The target is a transposase IS30-like HTH domain-containing protein from Leuconostoc: MTSLSSQERTVIQTLLELNYSVRAIARFINRSPATVSVEIHQVTPYKADIAHALALKKRHLRGRHHTH

The starting design is an antibody Fv: VH: EVQLVESGPALVKPTQTLTLTCSFSGFSLSTEVLLVSWIRQPPGKALEWLALILSRGGDPYITYSSSLKTRLTISKDTSKSQVVLTMTNMDPVDTATYYCARGLPADRPDNFPFDLWGRGTLVTVSS VL: QPVLTQPPSASGTPGQRVTISCSGSSSNIGRYDVSWYQQVPGTAPKLLIYGNNKRASGVPDRFSGSKSATSASLAISGLQSEDEADYYCAADGGDYNRLIVFGGGTKLTVL

Predicted structure:
């Protein structure tokens, strides 16, 4: 499974604000409901820019071992 | 009132590239979510979904019908309140009425119903 | 074969109740909500039903929707001449490649 993109996180936030279900959001971006559920609970209330910055920080620390 | 209007050429020759524009009025692209699809209908046949764009003032999220994705490009022009669809290598089987339609989430739906449609624009592809 | 199958035609007389079916599978209709559209010839489609059974704004209560695990149904009670139109169901196709799928359409004739 690839990491969520900035665009995908923006969609998650947008659809949450429009009261879409986790299942509908997951289907829209073609991800599992579990992936979306884990994502939205990383930051409360969910903010895509904050969540993406956290993901980039985590990936930078690991990327030295897994980069292409 | 929110409105969608399609525009583009009525006649296209085979192999040419089709460019269609969906213009909206009655809402602000800077503050509102844009969820728009393109849908076509060949004469006397069923509706076929082509592409959608979801935008909230920044870089849009875009997806295409898998069968047509190599021929389609969808984009937005915020300054003109427009969504643009481009379809390459037109063929007579692509003759259809092309619609743009808004998907509206209203009471936590598990899908994206199209609650507002443009009038459609007929595109004929012939030599 | 189409993902969502509708009868190509249906008919009724004024005042009757008519139903239009939309047959799919457990992976599409069984998993995702169904919407219904009315299309008067020469005009754009209009949303009638969303969320399986919820009427869109301005739609008379004589239109109703329902679904089971593999099929959906649109019912029109008190049939009127202006109900003569094409009717389409729509749902998620249930696979990665078909996010939005329409049925083949049903031409309703009011006799």
């Amino acid at each position: 499974m690839t990491s969520l993109s900035s665009q995908e996180r923006t969609v998650i936030q947008t659809l949450l604000e429009l009261n879409y279900s986790v299942r509908a959001i997951a289907r829209f971006i073609n991800r599992s409901p579990a992936t979306v559920s884990v994502e939205i609970h990383q930051v409360t209330p969910y903010k895509a820019d904050i969540a993406h910055a956290l993901a980039l920080k985590k990936r930078h620390l690991r990327g030295r071992h897994h980069t292409h | 009132e929110v409105q969608l209007v399609e525009s583009g050429p009525a006649l296209v020759k085979p192999t040419q590239t089709l460019t269609l524009t969906c213009s909206f009025s009655g809402f602000s692209l800077s503050t509102e979510v844009l969820l728009v699809s393109w849908i076509r209908q060949p004469p006397g046949k069923a509706l076929e979904w082509l592409a959608l764009i979801l935008s909230r003032g920044g870089d849009p999220y875009i997806t295409y019908s898998s069968s047509l994705k190599t021929r389609l490009t969808i984009s937005k022009d915020t300054s003109k309140s427009q969504v643009v669809l481009t379809m390459t290598n037109m063929d007579p089987v692509d003759t259809a009425t092309y619609y743009c339609a808004r998907g509206l989430p209203a009471d936590r739906p598990d899908n994206f119903p199209f609650d507002l449609w443009g009038r459609g624009t007929l595109v004929t592809v012939s030599s | 074969q189409p993902v969502l199958t509708q009868p190509p035609s249906a008919s009724g007389t004024p005042g009757q109740r008519v139903t239009i079916s939309c047959s799919g599978s457990s992976s599409n209709i069984g998993r995702y909500d169904v919407s219904w559209y009315q299309q008067v010839p020469g005009t754009a489609p209009k949303l009638l039903i969303y969320g399986n059974n919820k009427r869109a704004s301005g739609v008379p209560d004589r239109f109703s929707g329902s679904k089971s695990a593999t099929s959906a149904s649109l019912a029109i009670s008190g049939l009127q001449s202006e109900d003569e139109a094409d009717y389409y169901c729509a749902a998620d196709g249930g696979d990665y490649n078909r996010l939005i799928v329409f049925g083949g359409g049903t031409k309703l004739t009011v006799l």

The site comprises target helix residues Q7, T10, V11, Q13, T14, L15, E17, L18, R23, A24, R27, F28 and I29, and loop residues N19, Y20, S21 and N30. Heavy-chain CDR-H2 covers the hydrophobic patch of V11, L15 and F28, CDR-H3 lies along N19 to S21, and the light chain gathers around R27.

All structures and binding effects here come from computed models of the interface, and none is measured. Numbering is sequential along each chain, and residues without a heavy-chain or light-chain label belong to the target. The template is the best design so far, initially the starting Fv.

Trial 1 introduces heavy-chain L54Q/light-chain Y96F and ranks lower. In the template, heavy-chain L54 rests against V11, L15 and F28, and light-chain Y96 against N30. The variant has no reliable pose, so its contacts are unknown. A polar amide may suit the hydrophobic patch poorly, though the lost tyrosine hydroxyl could also matter.

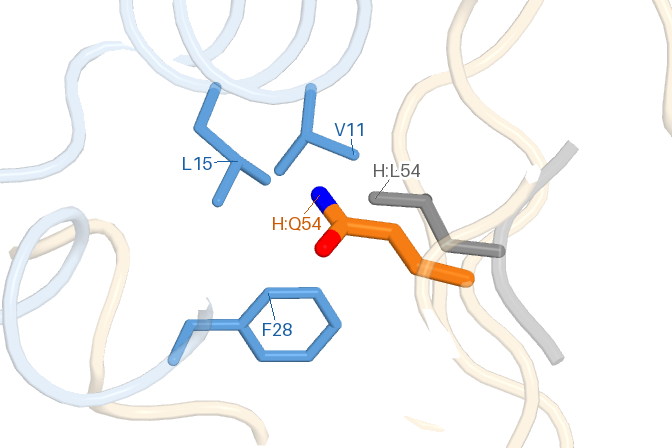
Heavy-chain L54Q overlaid on the template pose near V11, L15 and F28, with the old side chain gray, the new one orange and target residues blue. Each close-up shows one of several predicted models, with close polar atoms joined by dashes; the discussion ignores those that don't recur across predictions.

Trial 2, heavy-chain L54W/light-chain R31Q, is disfavored by the calculation. Tryptophan keeps the first position hydrophobic but may be too bulky for the space leucine fills. The second mutation removes a positive charge near R23, at a residue whose backbone hydrogen-bonds to that arginine. The placement is again uncertain, and the two effects cannot be separated.

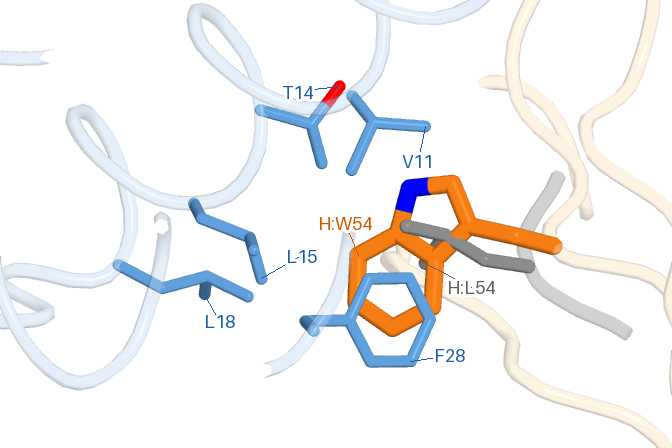
Heavy-chain L54W with V11, T14, L15, L18 and F28.

In trial 3, heavy-chain L54D/light-chain D95Q is predicted to weaken binding. No dependable pose emerges. Burying a carboxylate against V11, L15 and F28 would be costly, and light-chain D95, whose backbone bonds to R27, gives up a negative charge near that arginine. All three replacements of heavy-chain L54 fit a preference for a medium-sized aliphatic side chain, although each comes with a second mutation.

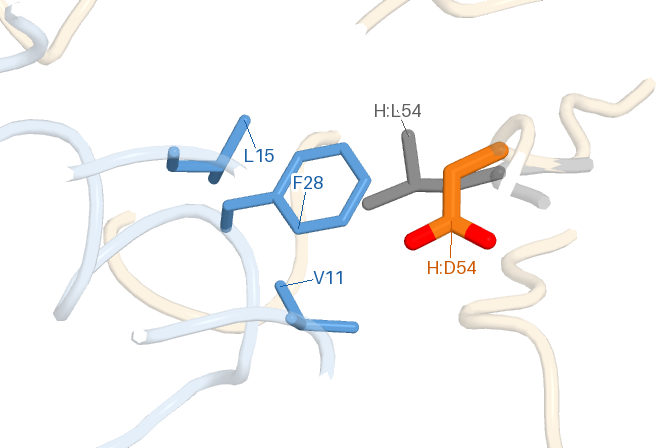
Heavy-chain L54D overlaid on the template pose near V11, L15 and F28.

Trial 4 pairs heavy-chain F112L/light-chain G94S, and predicted binding is reduced. Heavy-chain F112 contacts the rings of Y20 and F28, while light-chain G94 only grazes R27. The variant cannot be placed with confidence, but leucine plausibly fills the space between two aromatic residues less well than phenylalanine.

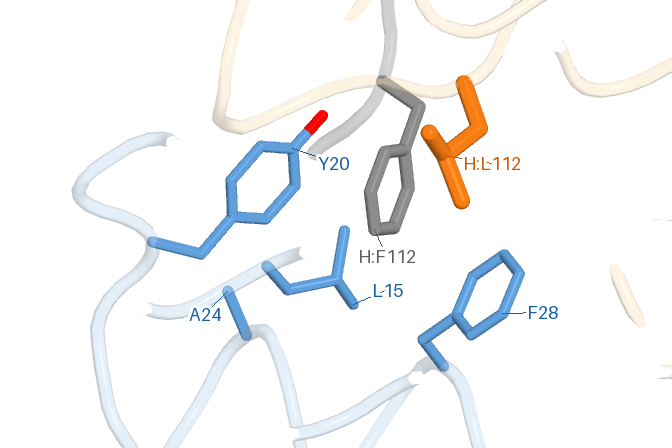
Heavy-chain F112L with L15, Y20, A24 and F28.

Trial 5, light-chain Y32G/R98T, ranks higher. Light-chain Y32 lies against R27, whereas the glycine only brushes R23. Light-chain T98 keeps the backbone hydrogen bond to R27, which evidently needs no arginine side chain. Light-chain R31 shifts from the vicinity of R23 to lie against R27. Less positive charge near the target's arginines may help, as may the room freed by the ring, but neither mutation is tested alone. Both enter the template.

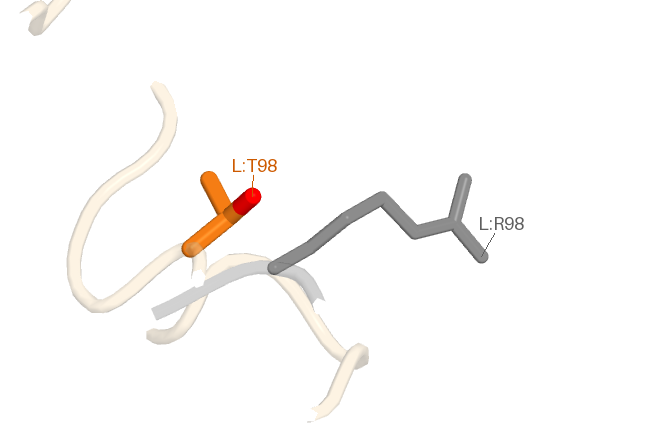
Light-chain R98T, with no target residue near enough to be drawn.

With heavy-chain P109L/light-chain R31A, trial 6 ranks far lower. The leucine keeps the proline's backbone bonds to S21 and adds one to N19, but loses the packing on Y20. The alanine gives up contact with R27 and bonds to R23 through its backbone. Light-chain Y96 also loses a backbone bond to R27. Packing thus suffers in both chains, and this trial alone cannot apportion the cost.

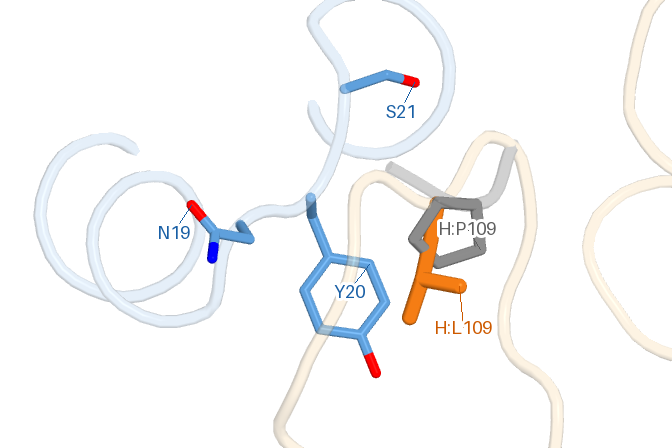
Heavy-chain P109L with N19, Y20 and S21.

Trial 7, heavy-chain G103L/F112L, is expected to reduce affinity. Heavy-chain L103 reaches Y20 hardly more than the glycine does. Heavy-chain F112 sits against Y20, A24 and F28, while its replacement makes only slight contact with the two rings. Heavy-chain L35 moves from Y20 to F28, and heavy-chain P109 loses its bond to the S21 backbone. As in trial 4, the smaller side chain may leave the aromatic cluster underfilled.

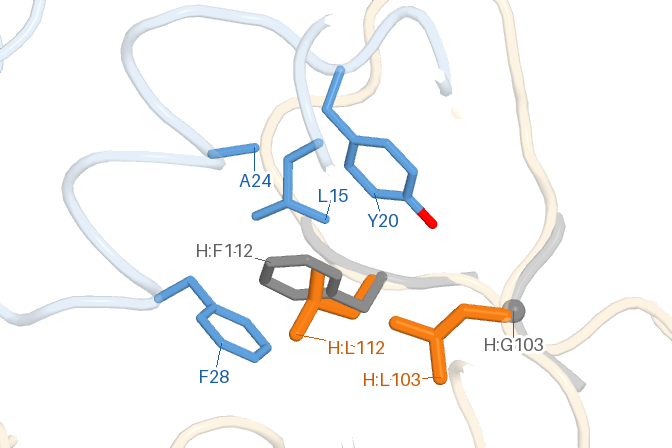
Heavy-chain F112L and G103L with L15, Y20, A24 and F28.

Trial 8 makes heavy-chain G58D/P105R and is favored by the calculation. Heavy-chain P105 only skims L18 and Y20, but the longer arginine packs against L18, a contact that heavy-chain V33 gives up. Heavy-chain D58, like the glycine, has no persistent contact. Nearby, however, heavy-chain R56 gains packing on T10 and a hydrogen bond to T14, and the backbone bond to Q7 passes from heavy-chain P60 to heavy-chain D59. Either the added reach or the adjusted CDR-H2 could account for the gain, and both mutations are carried forward.

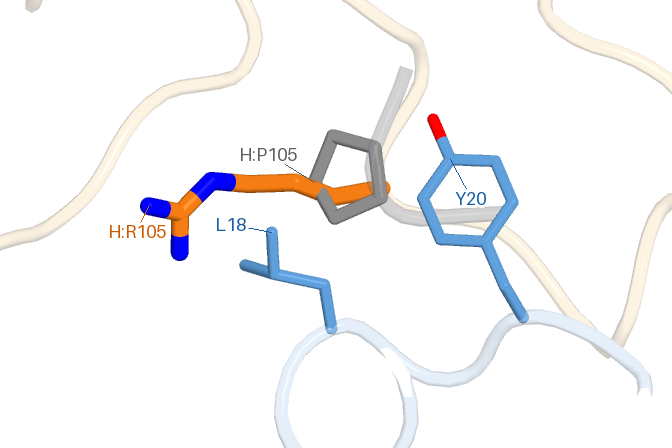
Heavy-chain P105R with L18 and Y20.

For trial 9, heavy-chain Y61P/P109A, predicted binding is reduced. Heavy-chain Y61 spans Q7, V11, F28 and I29 and hydrogen-bonds to the F28 backbone, whereas proline reaches only V11 and F28. Heavy-chain A109 keeps the bonds to S21 but no longer packs on Y20. Heavy-chain L54 also loses F28, and heavy-chain R56 loses T10. Both substitutions cover less of the target, which probably explains the decline.

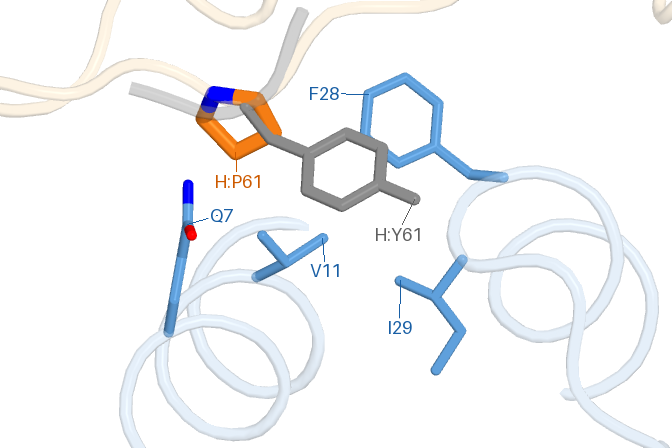
Heavy-chain Y61P with Q7, V11, F28 and I29.

Trial 10 is heavy-chain N111T, and predicted binding is essentially unchanged. Both side chains make only marginal contact with Y20 and A24. Elsewhere, heavy-chain P60 gains a backbone bond to Q7 and heavy-chain Y61 loses its bond to F28. This peripheral position seems to accept either small polar residue, and the template keeps asparagine.

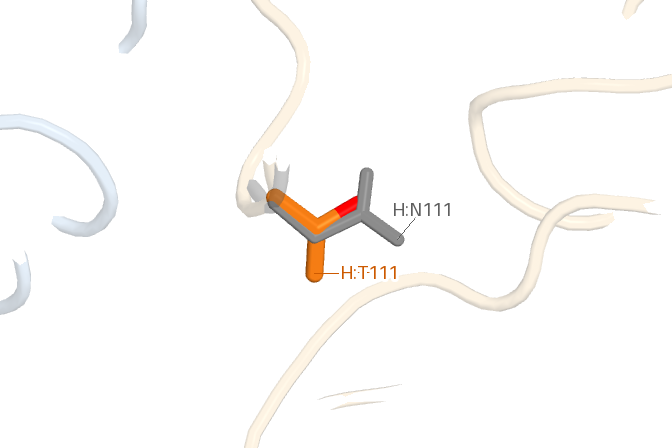
Heavy-chain N111T, with no target residue in drawing range.

Trial 11 tests light-chain R31A alone and ranks lower. Alanine removes a like-charge pairing with R27 but also the packing against it, leaving a backbone bond to R23. Heavy-chain R105 gains a bond to the E17 backbone, while heavy-chain Y61 and light-chain Y96 lose bonds to F28 and N30, respectively. The arginine's packing appears to be worth more than its repulsion costs.

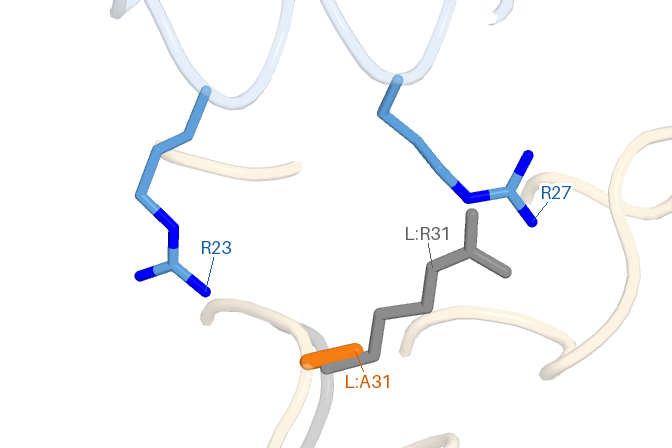
Light-chain R31A with R23 and R27.

Heavy-chain L35Y, in trial 12, is strongly disfavored by the calculation. The leucine nestles among L15, Y20 and F28, and the variant yields no trustworthy pose. A larger, rigid ring with a hydroxyl probably does not fit this hydrophobic space.

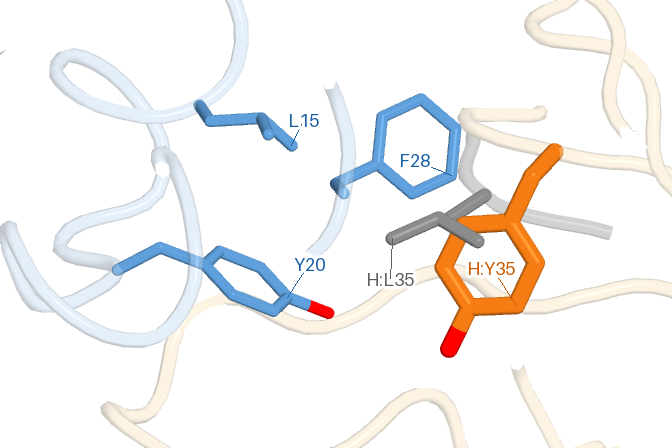
Heavy-chain L35Y with L15, Y20 and F28.

Trial 13, heavy-chain P109L alone, is predicted to strengthen binding. This time leucine retains the packing on Y20 and bonds to the backbones of both N19 and S21. Unlike proline, it has a backbone NH to donate, which may allow the extra bond. Light-chain D33 gains a salt bridge to R23 and CDR-H2 adjusts around Q7, although heavy-chain R56 loses packing on T10 and T14. With trial 11, this suggests that light-chain R31A contributed to the drop in trial 6, though that template was different. The leucine joins the template.

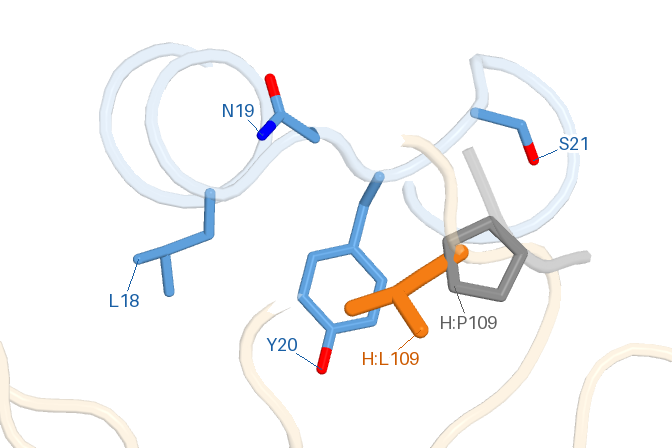
Heavy-chain P109L with L18, N19, Y20 and S21.

Trial 14, heavy-chain L109Y/F112V, is expected to reduce affinity sharply. The tyrosine keeps Y20 and the S21 backbone bond but loses the bond to N19. Valine still touches Y20 and F28, presumably over less area than phenylalanine. Heavy-chain Y61 loses Q7 and I29, and the salt bridge from light-chain D33 to R23 disappears, suggesting that the disturbance spreads across the interface.

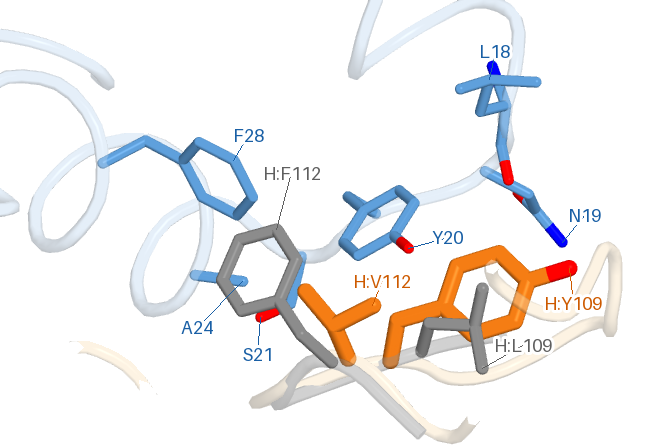
Heavy-chain L109Y and F112V with L18, N19, Y20, S21, A24 and F28.

In trial 15, light-chain D92E/Y96T ranks about level with the template. The longer glutamate keeps the packing and salt bridge with R27 and also pairs with R23. Threonine loses the tyrosine's packing on N30 and its backbone bonds to R27 and N30. Heavy-chain R56 trades its salt bridge with E17 for packing on T10 and T14. Gains and losses may cancel, and neither mutation is kept.

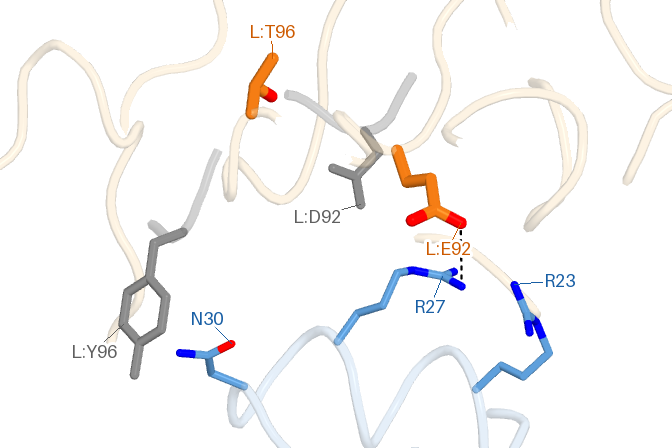
Light-chain D92E and Y96T with R23, R27 and N30.

The best design is that of trial 13, carrying heavy-chain G58D/P105R/P109L and light-chain Y32G/R98T. It ranks far higher than the start, and its predicted interface is of moderate confidence.

Its sequence is: VH: EVQLVESGPALVKPTQTLTLTCSFSGFSLSTEVLLVSWIRQPPGKALEWLALILSRGDDPYITYSSSLKTRLTISKDTSKSQVVLTMTNMDPVDTATYYCARGLRADRLDNFPFDLWGRGTLVTVSS VL: QPVLTQPPSASGTPGQRVTISCSGSSSNIGRGDVSWYQQVPGTAPKLLIYGNNKRASGVPDRFSGSKSATSASLAISGLQSEDEADYYCAADGGDYNTLIVFGGGTKLTVL

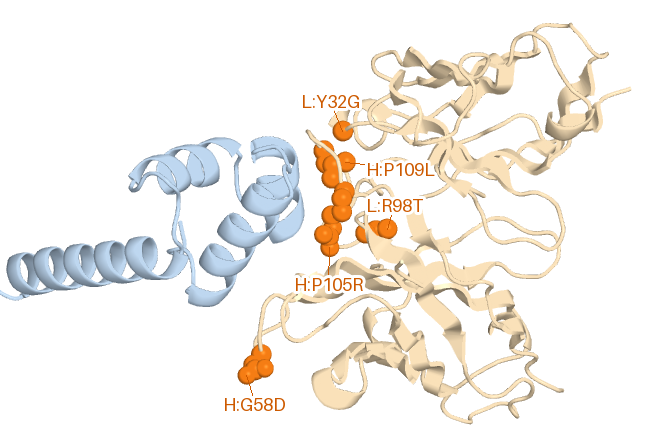
The final complex, with the target pale blue, the binder pale orange and side chains that differ from the start as orange spheres.

The predictions favor a closely fitted hydrophobic core over V11, L15, Y20 and F28, with leucines at heavy-chain positions 35 and 54 and aromatic rings at heavy-chain 61 and 112. The evidence is most direct for position 35, since the others change only in pairs. Along L18 to S21, they favor a long side chain such as heavy-chain R105, retained together with heavy-chain D58, and a leucine at heavy-chain 109 that packs on Y20 while its backbone bonds to N19 and S21.

Around R23 and R27, the preferred arrangement has acidic partners at light-chain 33 and 92, backbone hydrogen bonds from CDR-L3, small residues at light-chain 32 and 98, and the packing of light-chain R31. The calculations argue against polar or oversized replacements for the core leucines, shrinking the core aromatics, and trimming light-chain R31 to alanine merely to remove a like charge.